# Mutations in a nanobody against a barrier-to-autointegration factor-like protein

Target, the barrier-to-autointegration factor-like protein from Eupercaria: MWTMTKKHRDFVSEPMGHKSVRDLPGIGDVLGRKLGSQGFNKASDLLAKFLQLTQDHERFIEWLKVNVGANAHKAKLCTQCLQDWCDNNL

Starting nanobody (VHH), numbered sequentially along the chain: AVQLQASGGGFVQPGGSLRLSCAASGFPNELVIMGWFRQAPGKEREFVSYIEVEDGDTYYEDSVKGRFTISRDNSKNTVYLQMNSLRAEDTATYYCAAEDENTVTLDFYDYWGQGTQVTVSS

In silico complex, binder last:
Amino acid sequence: MWTMTKKHRDFVSEPMGHKSVRDLPGIGDVLGRKLGSQGFNKASDLLAKFLQLTQDHERFIEWLKVNVGANAHKAKLCTQCLQDWCDNNL
Amino acid sequence: AVQLQASGGGFVQPGGSLRLSCAASGFPNELVIMGWFRQAPGKEREFVSYIEVEDGDTYYEDSVKGRFTISRDNSKNTVYLQMNSLRAEDTATYYCAAEDENTVTLDFYDYWGQGTQVTVSS
Repeated sequence: MWTMTKKHRDFVSEPMGHKSVRDLPGIGDVLGRKLGSQGFNKASDLLAKFLQLTQDHERFIEWLKVNVGANAHKAKLCTQCLQDWCDNNL
Repeated sequence: AVQLQASGGGFVQPGGSLRLSCAASGFPNELVIMGWFRQAPGKEREFVSYIEVEDGDTYYEDSVKGRFTISRDNSKNTVYLQMNSLRAEDTATYYCAAEDENTVTLDFYDYWGQGTQVTVSS
């Protein structure tokens, strides 16, 4: 992936454990606080949402954009990272 | 028509500096990302840097951190790559690329410019 960062590689290469939503690429302090206010504090909470939406990239990206306020790039980074984690671990 | 026009390449000695420009025009939606990639002869295209157009947040490939700076002008349709402390290994064709806000697919960098040559040589 042309835009893959160390943050992305670190996330997908490790067990999810107790990682914060802020450990996902695209999710910094602002988006992390917005997610936390909606009950999404751990990365596993976002994974659960992604799985609830049947790993449908368009639906999850749209949810992040509309309900969390992520821009398109940040939403795609987060979604790609969750998909890659799923591909490696599920 | 959608256009990304890269300019500012040239010849420079090691240790020198260049500033590349990329002007965007004709886009139907707001851009979220503008960035730079480079490709040296016989090598794969590699990421250099990008800027989030609205926020101004910047990201850099490790080998250029501290030497290259990406920025945008107040009009938001032009980005710059200031390249300092240039080395022979920075020789490449530099491509501007962009991503618009109105996508929900996992395709990154939907638009590409022609490219501008940077040659670092004694």

All structures and changes in binding are computed predictions of each variant's interface, and none is measured.

## CDR3 and the surface around target His73 and Lys76

Following T105L, the target is predicted to be bound far worse than by the starting design. The binder's Thr105, in CDR3, only grazes target Glu58, Ile61 and Lys76, yet the leucine candidate cannot be placed reliably. Such light contacts do not explain the loss, although the small, branched threonine may help shape the loop. The starting design remains the running best.

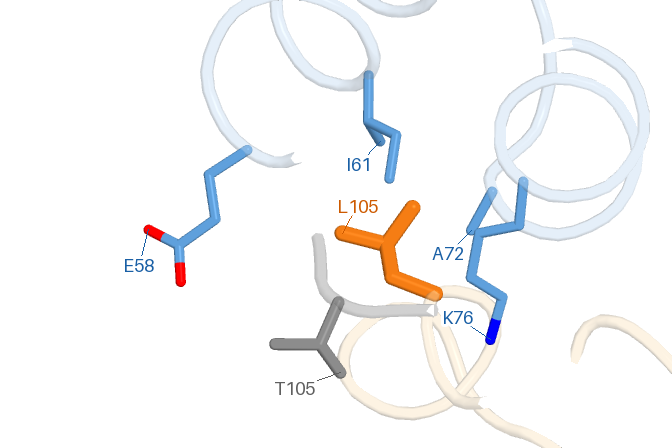
T105L overlaid on the earlier pose, with the old side chain gray, the new one orange and target Glu58, Ile61, Ala72 and Lys76 blue. Only one of the repeated predictions is pictured each time, with dashes for its possible hydrogen bonds; the discussion ignores those that don't recur across predictions.

On this prediction, I33S+D55Q+T103D would make binding much weaker. In the running best, Ile33 of CDR1 rests against target His73, Asp55 of CDR2 forms a salt bridge with target Lys74, and Thr103 of CDR3 has a backbone hydrogen bond to target Lys65. The candidate has no dependable pose. Lost packing and a lost charge pair are plausible causes, but their effects cannot be separated.

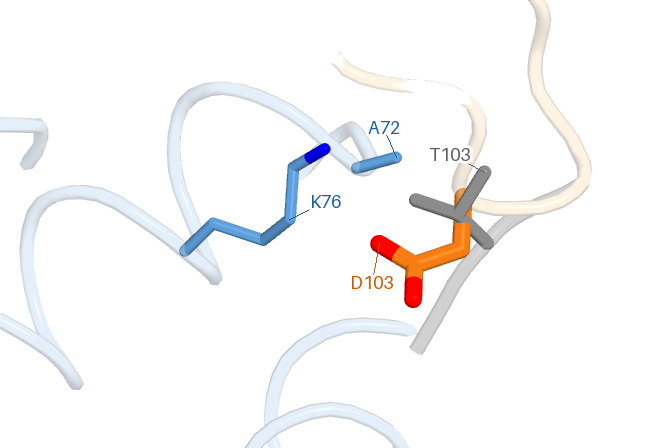
T103D overlaid on the earlier pose, beside target Ala72 and Lys76.

T105N+F108I seems to diminish predicted affinity sharply. The binder's Phe108, in CDR3, lies against target Met1, His73, Lys76 and Leu77, a patch that isoleucine may be too small to cover. No convincing complex emerges, and because Thr105 is also replaced, the missing ring need not be the cause.

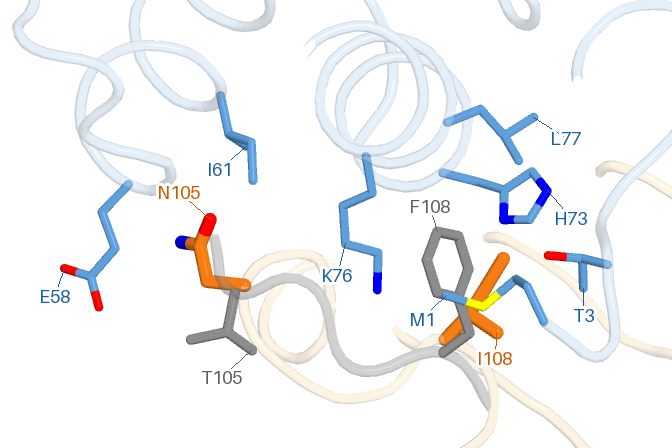
T105N+F108I on the earlier pose, with target Glu58, Ile61, His73, Lys76 and Leu77.

With Y50W+D57S+L106R+F108Y, the binder may well bind far less avidly, according to the prediction. In CDR2, Tyr50 touches and hydrogen-bonds to target His73, while Asp57 has no steady partner. In CDR3, Leu106 nestles among target His57, Ile61, Lys76, Thr79 and Gln80. Arginine there would bring positive charge close to a lysine, which may matter more than the hydroxyl added at 108, but the candidate's placement is too uncertain to tell.

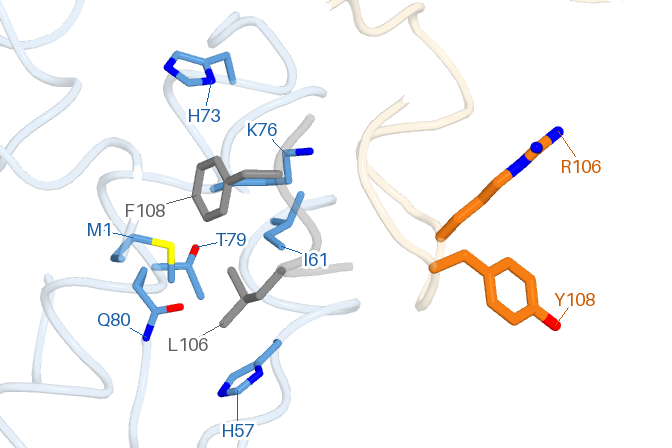
L106R+F108Y on the earlier pose, with target His57, Ile61, His73, Lys76 and Gln80.

Once Y50L+E99W+V104E is made, the binder is expected to grip the target much more loosely than the running best does. The binder's Glu99, in CDR3, hydrogen-bonds to target His73 and pairs with target Lys76, while Val104 leans on target Glu58 and Ile61. The mutations remove the Tyr50 hydroxyl and the Glu99 charge and put an acid near a target glutamate. Any of these could explain why no clear binding mode is found.

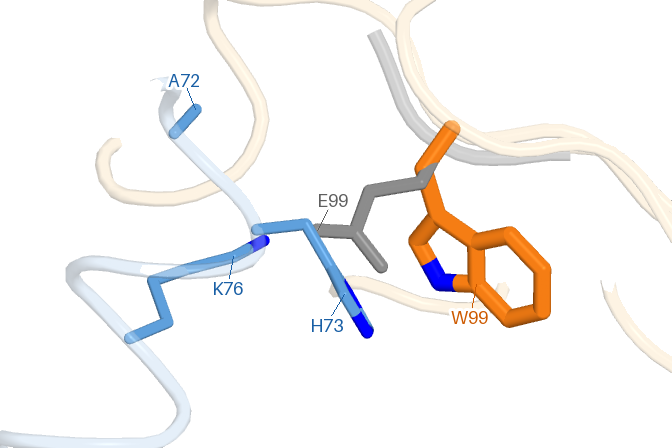
E99W on the earlier pose, beside target Ala72, His73 and Lys76.

Following E52T+E101Q+F108Y, modelled binding is far worse than for the running best. The binder's Glu52, in CDR2, has a salt bridge to target Lys74 that threonine cannot keep. Glu101, in CDR3, contacts target Lys65, Asn71 and Ala72. Removing acids from beside this basic surface is probably costly, though the candidate has no settled pose and the tyrosine at 108 may contribute.

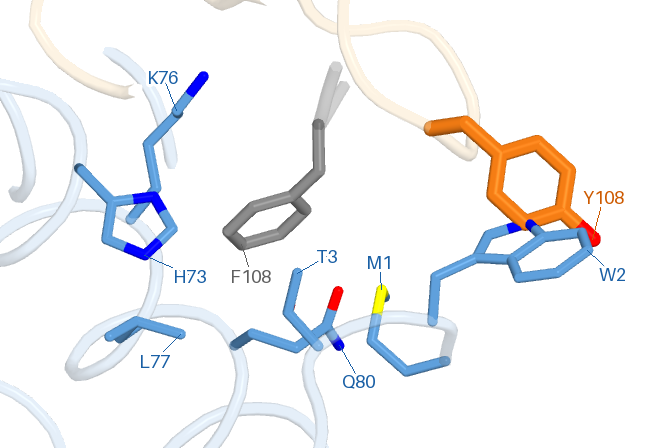
F108Y on the earlier pose, among target Trp2, His73, Lys76, Leu77 and Gln80.

T105W+L106Y appears to lower computed affinity greatly. Bulky aromatics replace both the lightly engaged threonine and the leucine lodged near target His57 and Gln80, and the binder no longer docks convincingly. The rings may crowd the site or distort CDR3. None of the mutations so far is carried forward.

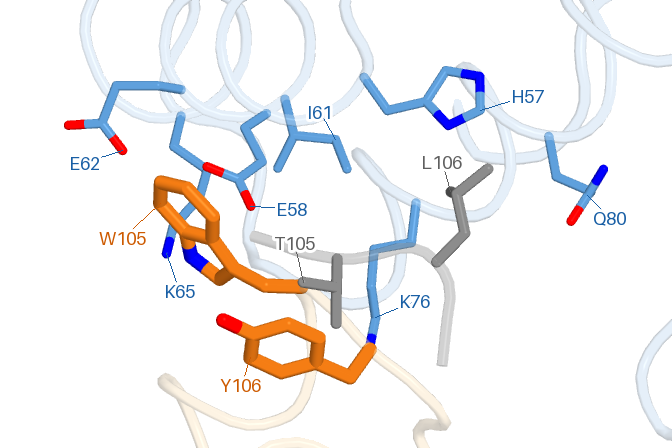
T105W+L106Y on the earlier pose, with target His57, Glu58, Ile61, Lys65 and Gln80.

## CDR2, CDR3 and the target's lysines

With E52D, the binder is predicted to bind the target more avidly. Asp52 keeps the salt bridge to target Lys74 and adds a hydrogen bond to target Asn71, and the binder's nearby Glu54 also gains a hydrogen bond to that asparagine. Shortening the side chain by one methylene preserves the charge and may let CDR2 settle closer. This candidate becomes the running best.

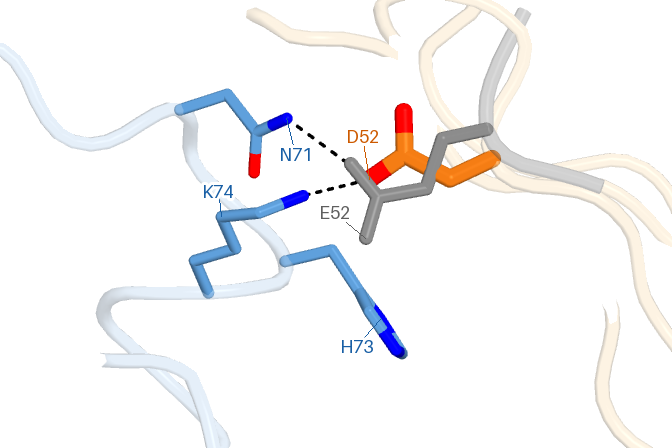
E52D with target Asn71, His73 and Lys74.

Once Y50F+Y59T+T103R is made, the modelled grip is far looser than that of the running best. Phenylalanine lacks the hydroxyl with which Tyr50 can bond to target His73, and arginine at 103 adds positive charge near target Lys65 and Lys76. Tyr59, in CDR2, has no lasting contact to lose. With no trustworthy structure for the candidate, the cause remains open.

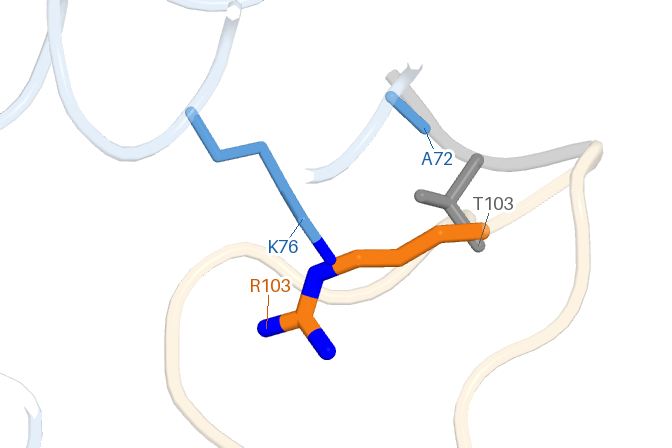
T103R on the earlier pose, beside target Ala72 and Lys76.

Following D52H+T103W+L106A, the target is expected to be bound much worse than by the running best. Histidine removes the acid facing target Lys74, tryptophan adds bulk where Thr103 bonds to target Lys65, and alanine strips away most of the packing surface of the binder's Leu106. Each could contribute to the absence of a well-defined complex.

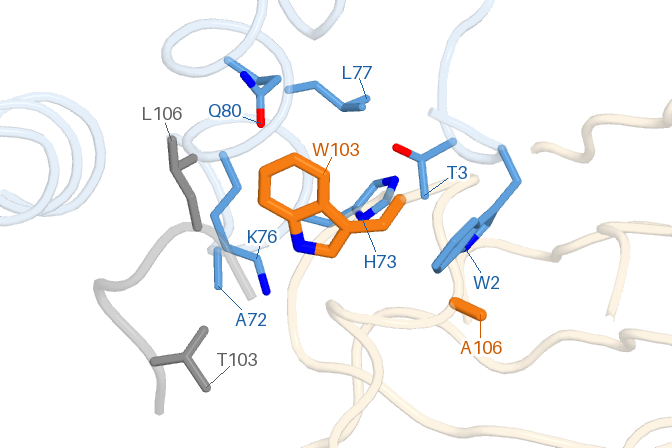
T103W+L106A on the earlier pose, with target Ala72, His73, Lys76, Leu77 and Gln80.

On this prediction, T103N+V104L would make binding stronger. The backbone hydrogen bond at binder position 103 moves from target Lys65 to Lys76. Leu104 lies against target Ile61 and Lys65, where valine met Glu58 and Ile61. The binder's Glu101 also gains a salt bridge to target Lys65, and Thr105 a backbone hydrogen bond to target Lys76. This suggests that CDR3 reseats as a unit, though neither mutation can be credited alone. Both are carried forward.

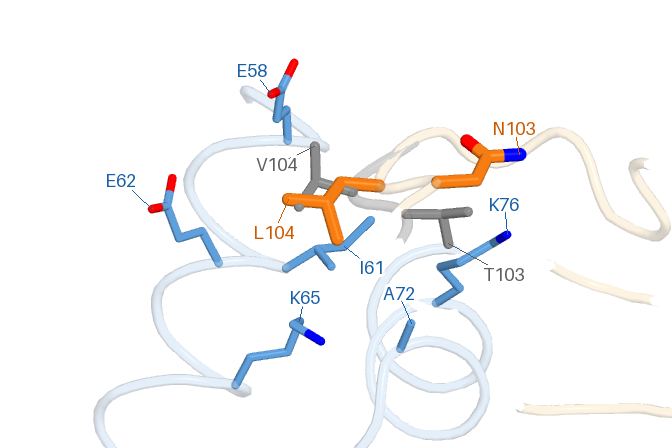
T103N+V104L with target Glu58, Ile61, Lys65 and Lys76.

D55Q+L106S+F108E seems to reduce modelled affinity severely. In the running best, Asp55 pairs with target Lys74, Leu106 contacts target His57, Lys76, Thr79 and Gln80, and Phe108 contacts target Trp2, His73, Lys76 and Leu77. The candidate finds no reliable position. Polar replacements probably sacrifice the packing, and a new acid near target Lys76 does not rescue the combination.

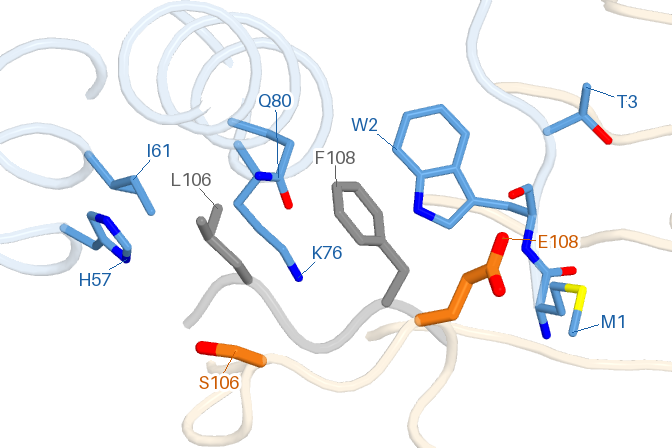
L106S+F108E on the earlier pose, with target Trp2, His57, Ile61, Lys76 and Gln80.

With I33V+D52E+N103L+L104V, the binder is computed to bind far less avidly. The candidate returns positions 52 and 104 to their starting residues, trims the side chain against target His73, and puts leucine where Asn103 bonds to target Lys76. Its own contacts are uncertain. Undoing earlier gains is a likely part of the loss, but no mutation is isolated.

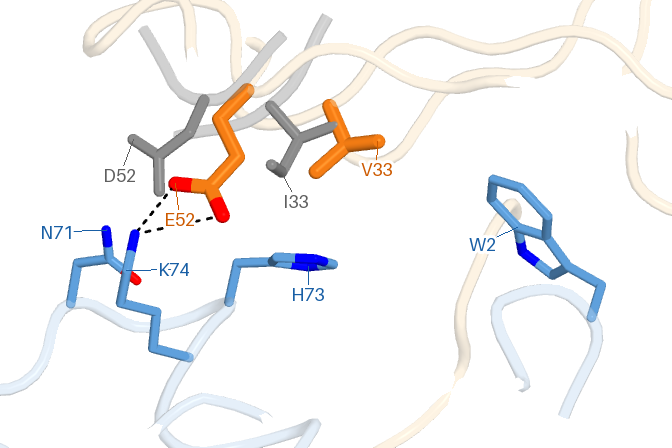
I33V+D52E with target Trp2, Asn71, His73 and Lys74.

## Around target Lys65, Asn71 and Trp2

Once E101D+D107N+Y109F is made, the binder is predicted to grip more tightly than the running best does. In CDR3, Asp101 keeps the salt bridge to target Lys65 and the hydrogen bond to the backbone of target Ala72, while trading packing on Ala72 for a backbone hydrogen bond to Lys65. Asn107 retains the backbone bond to target Lys76, and Phe109 still touches target Trp2, so those contacts appear to need neither charge nor hydroxyl.

Elsewhere, the binder's Tyr50 reaches target Trp2 and its Asp62 pairs with target Arg9, while its Val32 loses contact with target His73 and its Thr105 loses the bond to target Lys76. The shorter acid may fit better, but the gain belongs to the set, and all three mutations are kept.

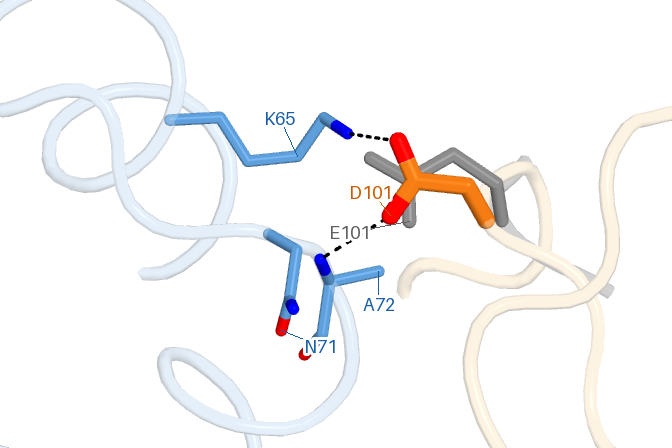
E101D with target Lys65, Asn71 and Ala72.

Following N29D+I33V+V53L+E54D, the target is expected to be bound better than by the running best. Val33 still rests on target His73, and Asp54 still hydrogen-bonds to target Asn71. Binder positions 29 in CDR1 and 53 in CDR2 have no persistent contact before or after, and the salt bridge to target Arg9 disappears. The contacts do not explain the improvement, although extra negative charge may suit this basic site. All four mutations join the running best.

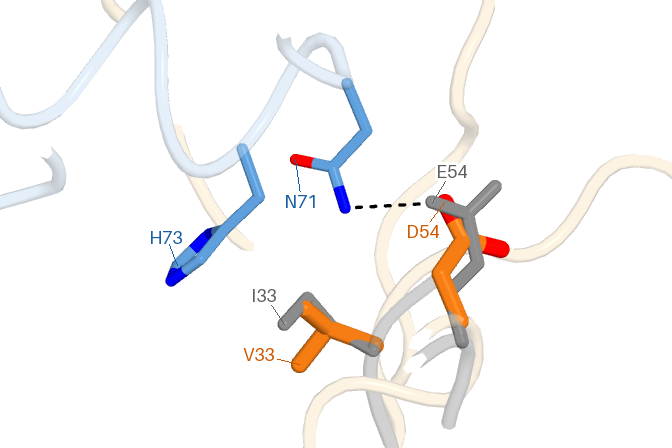
I33V+E54D with target Asn71 and His73.

On this prediction, D52L+D57I+F108Y would weaken binding greatly. By now the binder's Asp57 has joined Asp52 in pairing with target Lys74, so the hydrophobic replacements remove both salt bridges, along with the carboxylate that bonds from position 52 to target Asn71. This probably underlies the lack of a credible pose, though the hydroxyl added to the ring beside target Trp2 and Leu77 may also interfere.

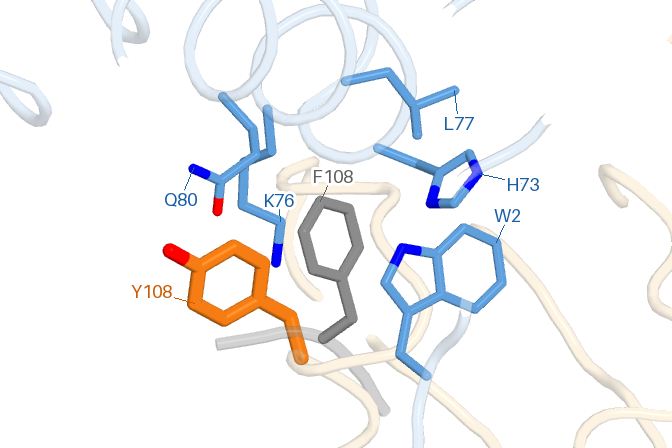
F108Y on the earlier pose, with target Trp2, His73, Lys76, Leu77 and Gln80.

E30S seems to leave predicted affinity about intact. Neither glutamate nor serine at this CDR1 position engages the target steadily, which suggests that negative charge matters little here. The running best keeps Glu30.

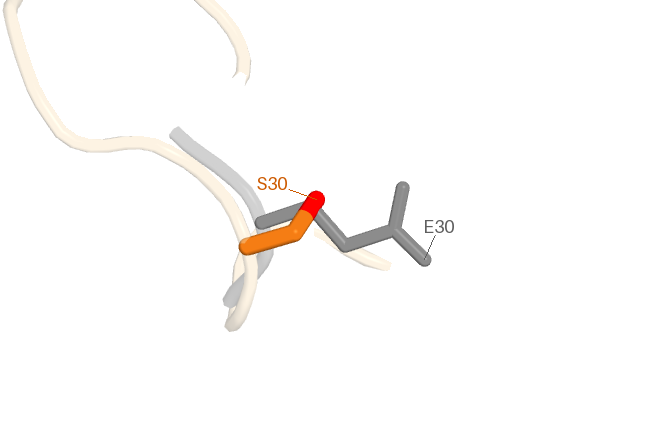
E30S, with no target residue close enough to be drawn.

## The interface as a whole

The best design overall carries N29D+I33V+E52D+V53L+E54D+E101D+T103N+V104L+D107N+Y109F. It is predicted to bind far better than the starting nanobody, with a confidently modelled interface.

Final sequence: AVQLQASGGGFVQPGGSLRLSCAASGFPDELVVMGWFRQAPGKEREFVSYIDLDDGDTYYEDSVKGRFTISRDNSKNTVYLQMNSLRAEDTATYYCAAEDDNNLTLNFFDYWGQGTQVTVSS

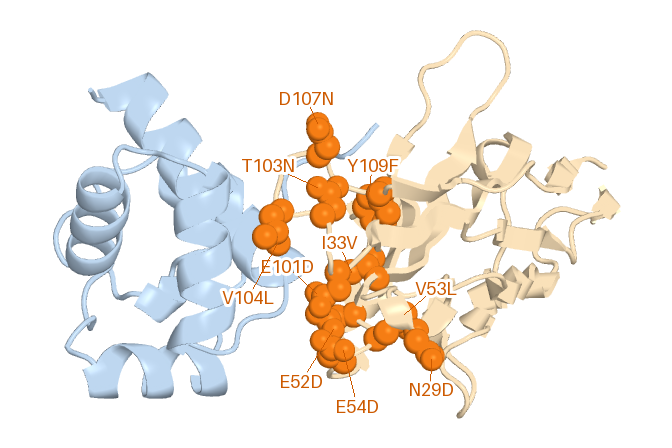
The final complex, with the target pale blue, the binder pale orange and side chains that differ from the start as orange spheres.

The predictions favor acids placed against the target's lysines. The binder's Asp52, Asp55 and Asp57 gather at target Lys74, Glu99 meets target Lys76, and Asp101 meets target Lys65, while Asp52 and Asp54 hydrogen-bond to target Asn71. The preference for aspartate over glutamate is isolated only at position 52.

They also favor well-fitted hydrophobic and aromatic side chains: leucine at 104 against target Ile61 and Lys65, leucine at 106 among target His57, Lys76, Thr79 and Gln80, and phenylalanine at 108 against target His73 and Leu77. The binder's framework Phe37 and Phe47 join Tyr50, Phe108 and Phe109 around target Trp2. Target His73 takes packing from the binder's Val32 and Val33 and hydrogen bonds from Tyr50 and Glu99, while asparagines at binder positions 103 and 107 make backbone hydrogen bonds to target Lys76.

The predictions disfavor leucine at 105, despite the light contacts of the threonine it replaces. On the less direct evidence of combined mutations, they also argue against removing the acids facing target Lys74, putting charged or bulky hydrophobic residues at 103, and replacing the binder's Tyr50, Glu99, Leu106 or Phe108.